User: The target is a response regulatory domain-containing protein from Planctomycetia.

Target sequence: MIAYLSHDQVNRTLVRRMARRLGLDLVVLSLKEADQAVAADLLVLDLDSLPSDTRSKLFLRVGNGELRSGVAVHSYHLTSSEARTLQVAGVRVTRRLTAAVFVVRKLAVA

Starting binder: MKASEVFATLPSSDDRVRRVLAELRREFRRRMAAGDDDRAVDRVIFLMDILEARLAGRPIPEDLRAEFAD

Predicted starting complex, target first:
């Protein structure tokens, strides 16, 4: 299962449209479905959309390698230290959601 | 660009619509691979949705028309 987790309804709509056009079987999830998202094989995270406490918890889990998922993140607001932490954990870090979706699409096809 | 302006420039035959749609599919994949701006990619998807609705004989989805109305 490939999942996209975002609290931003506009971004969820955009990703749904993009995934359809890519032929990518991606499930778009809101925060109510966060448990399903973290259980995914591949996960795209919209970090900027998340409430501060949820962002912090997920950042730590992902950065510590606690998820079994392959992870891509998109954010305009990561510090250099945060980006490095995620990259060391093997997380794909991007700014735009288009790049994050396309990175996961490439991983799914490989 | 307004939905009315897009309708005014639509190709007059299904074959022309299919050719334009093929170009838009290539443009979409190119922009996705480049990690282009979300709004720019969404506009390409919008145009593809319009042309696909035309080929199917369906009306344009109302939410897409409202998005580009003034």
């Amino acid at each position: 299962m490939i999942a996209y987790l975002s609290h931003d309804q506009v971004n969820r709509t955009l990703v749904r449209r993009m995934a359809r056009r890519l032929g990518l079987d991606l499930v778009v999830l809101s925060l109510k479905e966060a448990d399903q998202a973290v259980a995914a094989d591949l996960l795209v995270l919209d970090l900027d959309s998340l409430p501060s406490d949820t962002r912090s918890k997920l950042f730590l889990r992902v950065g510590n390698g606690e998820l079994r998922s392959g992870v891509a993140v998109h954010s305009y607001h990561l510090t250099s230290s945060e980006a490095r932490t995620l990259q060391v954990a093997g997380v794909r870090v991007t700014r735009r959601l288009t790049a994050a979706v396309f990175v996961v699409r490439k991983l799914a096809v490989a | 660009m307004k939905a009315s302006e897009v309708f005014a420039t639509l190709p007059s035959s299904d074959d022309r619509v299919r050719r334009v749609l093929a170009e838009l599919r290539r443009e979409f994949r190119r922009r996705m691979a480049a990690g282009d701006d979300d709004r720019a990619v969404d506009r390409v998807i919008f145009l593809m949705d319009i042309l696909e609705a035309r080929l199917a004989g369906r009306p344009i989805p109302e939410d897409l028309r409202a998005e580009f109305a003034d």

All structures and binding changes here are computational predictions rather than experimental observations.

Is the P11G+F68Y mutant predicted to bind more strongly? Neither old residue keeps steady contact with the target.

Reply: Yes, it appears to bind more strongly, and it becomes the parent. G11 makes no lasting contact and Y68 only grazes target R17, so the contacts leave the gain unexplained.

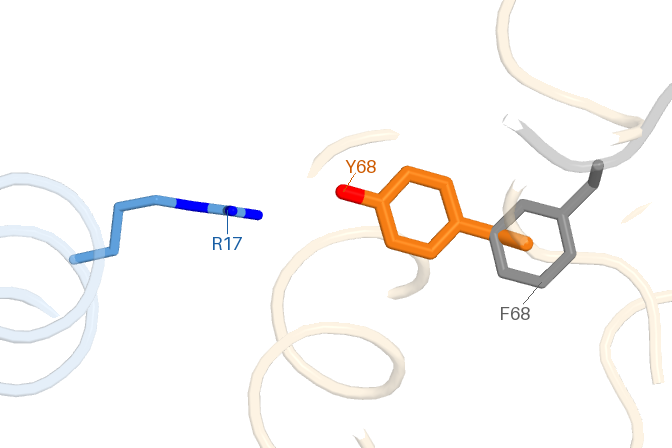
F68Y near target R17, with the old binder overlaid on the new pose: old side chain gray, new one orange, target residues blue. The close-ups each come from a single predicted structure, whose polar contacts are dashed; a bond that most other predictions lack is treated as absent in the text.

User: F46, in the binder's third helix, just brushes target R17. Would F46R bind better or worse than the parent?

Reply: Better, by prediction, so it is kept. R46 rests against target R17 despite their like charges, while binder D49 loses its salt bridge to R17. The added packing may outweigh those costs.

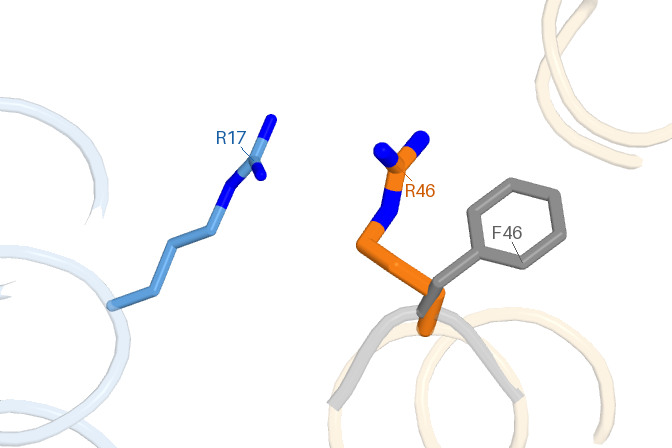
F46R beside target R17.

User: Does D38N+I45L weaken binding? D38 lies against target L97, and I45 against target R17, M18 and R21.

Reply: Yes, predicted binding is much weaker. L45 keeps the same neighbors and N38 adds target L14. Leucine's different branching may fit poorly, but the two changes are not separated here.

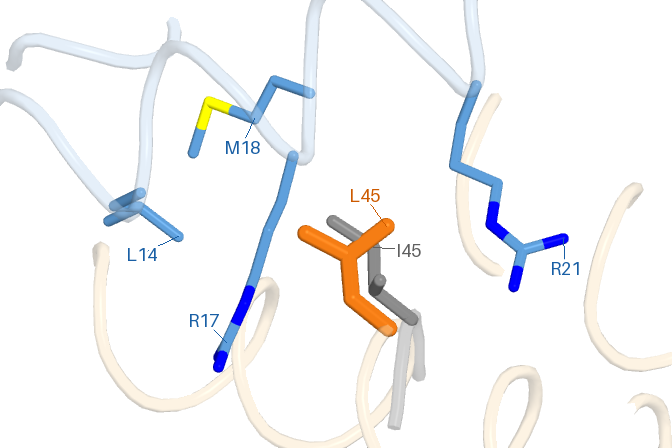
I45L among target L14, R17, M18 and R21.

User: With R25E+I50V, does the binder become less sticky? R25, in its second helix, sits near target R21, and I50 has no steady contact.

Reply: No, it is predicted to be stickier, and both changes carry forward. Neither new residue holds a target contact. Removing repulsion with R21 could help, though V50 may also contribute.

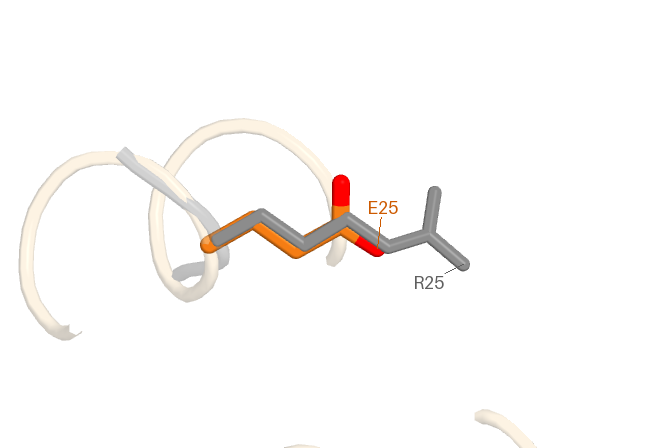
R25E, with no target residue close enough to draw.

User: D42 touches target L14 and forms a salt bridge with target R17. Is D42E predicted to bind more strongly?

Reply: No, it appears comparable, so the parent stays. E42 keeps L14 but loses the bridge, which binder D49 picks up. Binder D38 also gains hydrogen bonds to target T98 as G35 and V41 lose hold of it. These trades may cancel.

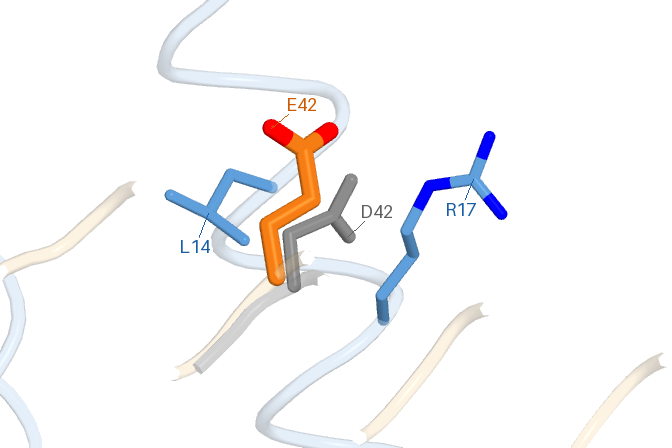
D42E with target L14 and R17.

User: Would R29S+D49Y bind better or worse? R29 is near the like-charged target R105, and D49 pairs with target R21.

Reply: Far worse in the model, and the binder sits differently. S29 grazes target R21, while Y49 hydrogen-bonds to target D8 and meets V10 and L14. Losing the salt bridge may help unseat the original pose.

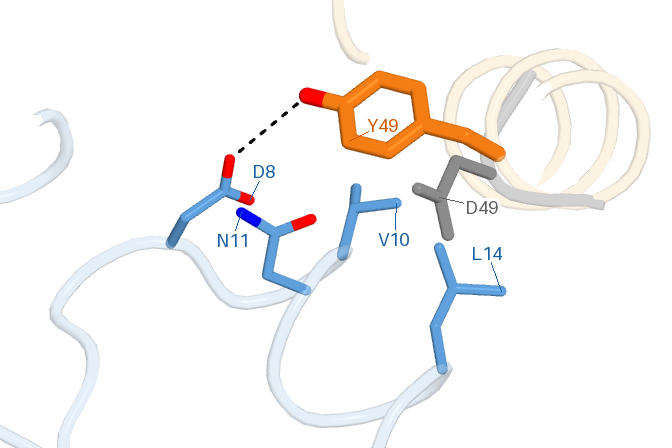
D49Y with target D8, V10, N11 and L14, the old binder overlaid on the new pose.

User: Does D38N alone make a weaker binder? D38 currently lies against target L14 and L97.

Reply: Yes, it is predicted to be weaker and is dropped. N38 touches the same leucines, so lost charge is only a possible cause. The earlier pair fared worse still, hinting that I45L hurts too, though that parent differed.

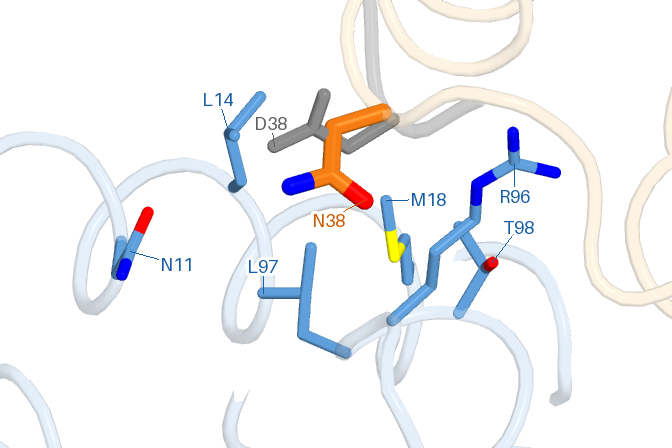
D38N amid target N11, L14, M18, R96, L97 and T98.

User: Is F28R+M32A less sticky? F28 leans on target R21 and L22, and M32 nestles among target M18, T98, V101 and F102.

Reply: Yes, far less by prediction, with no reliable placement on the target. Alanine probably leaves a hydrophobic patch unfilled and arginine brings positive charge near R21, but either could be responsible.

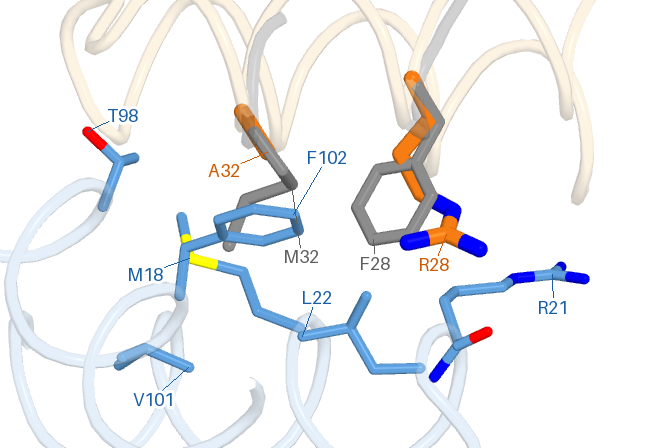
F28R+M32A overlaid on the parent's pose, with target M18, R21, L22, T98, V101 and F102.

User: Is R29D predicted to bind more strongly? R29 still sits close to target R105.

Reply: No, it appears comparable and is not kept. D29 finds no steady partner, and target T98 again trades binder G35 and V41 for D38. The repulsion with R105 seems to cost little.

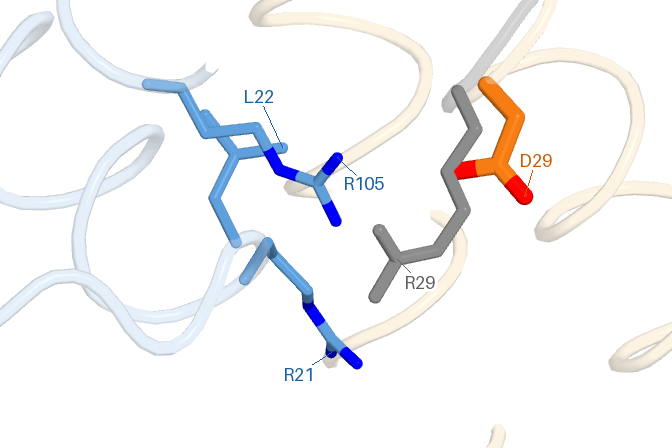
R29D with target R21, L22 and R105.

User: Would A33E+I45L+R46M bind better or worse? A33 touches target F102, I45 covers target R17, M18 and R21, and R46 rests on R17.

Reply: Much worse, the model predicts, and no dependable pose emerges. Glutamate may suit the nonpolar F102 poorly, and I45L is again suspect, but no change can be singled out.

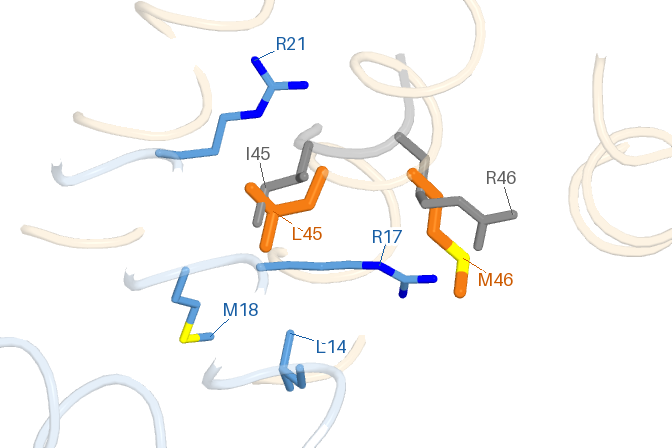
I45L and R46M with target L14, R17, M18 and R21.

User: M48 lies along target R21. Does M48Q weaken binding?

Reply: Yes, predicted binding falls sharply and the pose becomes uncertain. Methionine probably covers the hydrocarbon stretch of R21, a job the similarly sized but polar glutamine would do poorly.

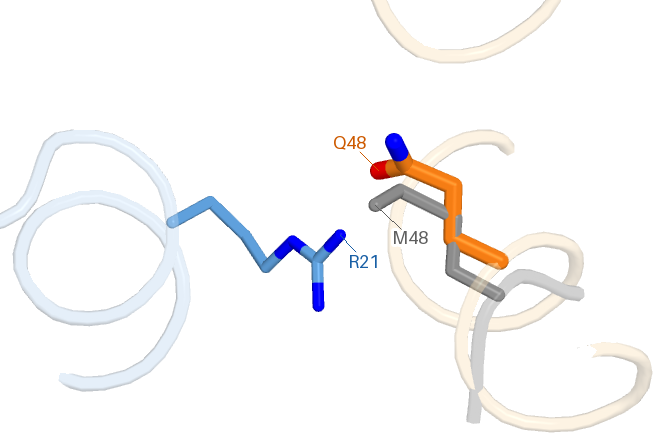
M48Q beside target R21.

User: Is A3T+R26A+D38N less sticky? A3 and R26 have no steady target contact, while D38 touches target L14 and L97.

Reply: No, it is predicted to be stickier and becomes the parent. N38 keeps both neighbors, and T3 and A26 hold no contact. Since D38N alone hurt this same parent, the gain presumably depends on A3T, R26A or both, perhaps through less positive charge facing an arginine-rich target.

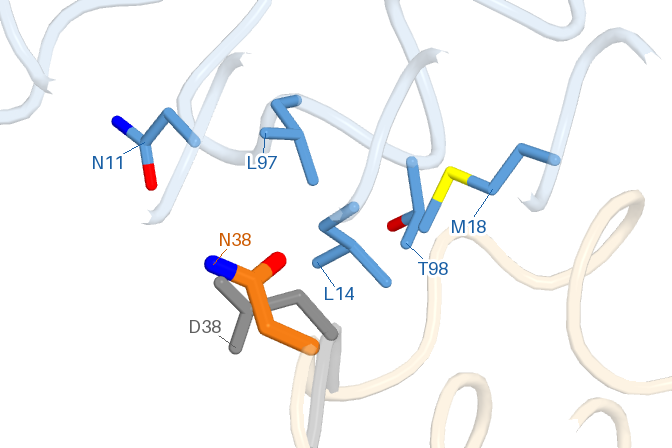
D38N with target N11, L14, M18, L97 and T98.

User: In the loop before the binder's third helix, D36's backbone hydrogen-bonds to target T98 and D37 skims target R96. Is D36N+D37F predicted to bind more strongly?

Reply: No, it appears to bind far more weakly, without a trustworthy pose. The pair removes negative charge near R96 and may reshape the loop.

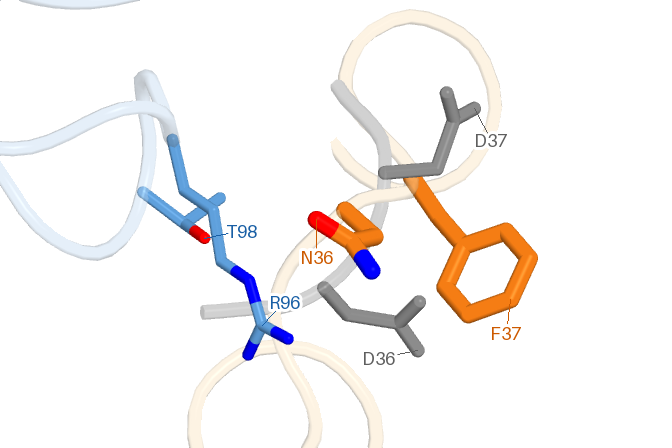
D36N+D37F with target R96 and T98.

User: E67, in the binder's fourth helix, has no lasting target contact. Would E67K bind better or worse?

Reply: Better, by prediction, and it carries forward. K67 has no steady contact either, so the interface offers no explanation. Evidently added positive charge is not always penalized.

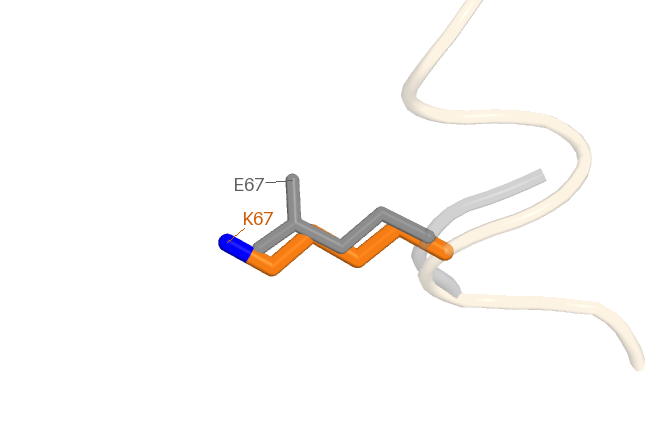
E67K, with no target residue near enough to show.

User: Does R29D+N38D weaken binding? R29 is near target R105, and N38 touches target L14.

Reply: Not weaker, just equivalent in the model, so the parent stays. D29 has no partner. D38 hydrogen-bonds to target T98, which loses its contacts with binder G35 and V41, apparently an even exchange.

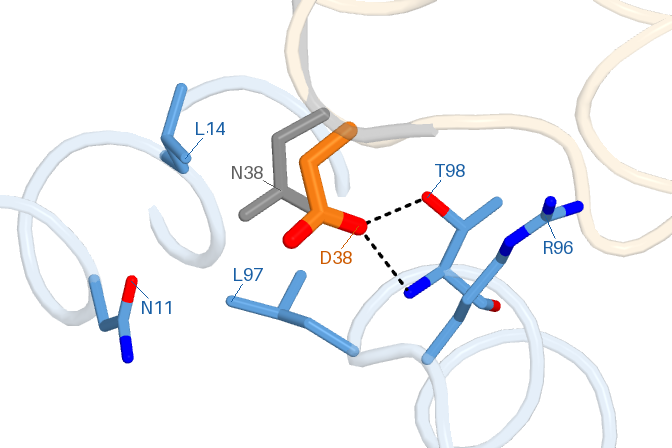
N38D with target N11, L14, R96, L97 and T98.

User: Is R46K+E52N less sticky? R46 rests on target R17, and E52 forms salt bridges with target R20 and R21.

Reply: Yes, predicted to be far less sticky. K46 keeps the repulsion with R17 without the packing, and N52 only grazes R21. Either loss could matter.

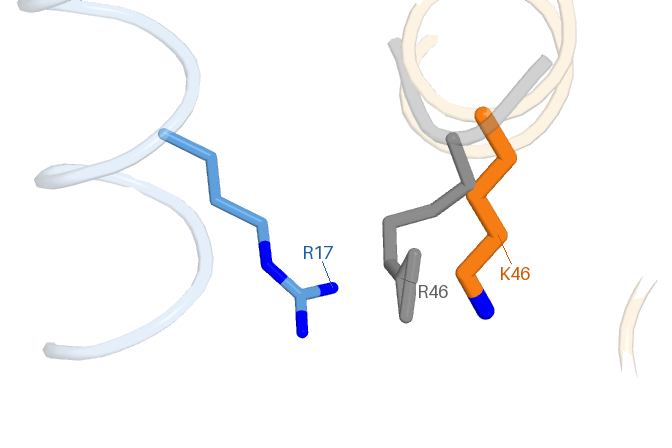
R46K beside target R17.

User: Is F28Y+D36S+N38D predicted to bind more strongly? F28 contacts target R21 and L22, D36's backbone bonds to target T98, and N38 touches target L14.

Reply: No, it appears to bind much more weakly. Y28 keeps its neighbors and adds a hydrogen bond to target M18's backbone, S36 retains the T98 bond, and D38 shifts to target L97. The contacts do not explain the drop, though N38D's earlier neutral showing alongside R29D points toward the other changes.

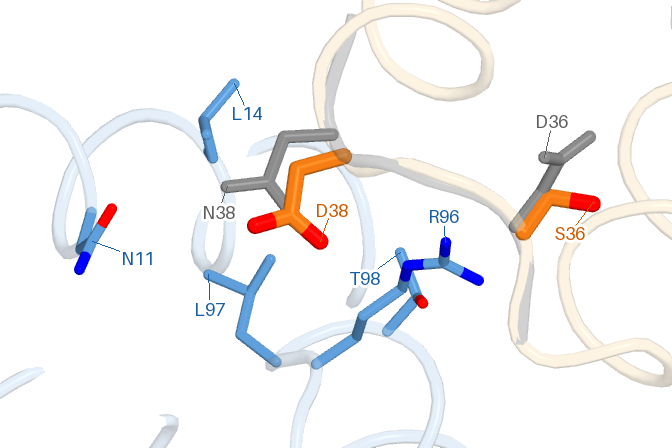
D36S and N38D with target N11, L14, R96, L97 and T98.

User: Which design is best overall?

Reply: The parent carrying A3T+P11G+R25E+R26A+D38N+F46R+I50V+E67K+F68Y. It has a confidently modelled interface and is predicted to bind far better than the start.

Its sequence: MKTSEVFATLGSSDDRVRRVLAELEAEFRRRMAAGDDNRAVDRVIRLMDVLEARLAGRPIPEDLRAKYAD

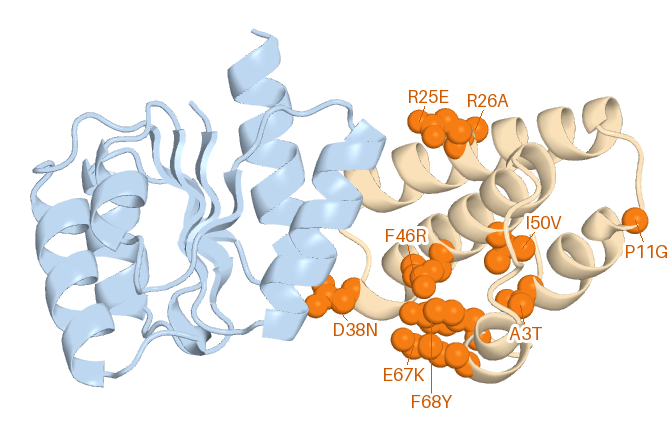
The final complex, target pale blue and binder pale orange, with side chains changed from the start as orange spheres.

User: What does this target want from a binder?

Reply: The predictions favor a nonpolar center: binder F28, M32, A33, V41 and I45 covering target M18, L22, T98, V101, F102 and neighboring arginine stems, with M48 along target R21. Around it, they favor acidic D42, D49 and E52 facing target R17, R20 and R21, and arginine at binder position 46 against R17. The backbone of binder G35 and D36 holds the target's R96 and T98 region.

Binder positions 29 and 42 tolerate the single changes tried, position 38 depends on context, and several gains arise without direct contact. The predictions argue against glutamine at binder position 48. Less certainly, because these changes came in combinations, they disfavor shrinking M32, making F28 or A33 more polar, putting leucine at 45, or removing the acids at 36, 37, 49 and 52.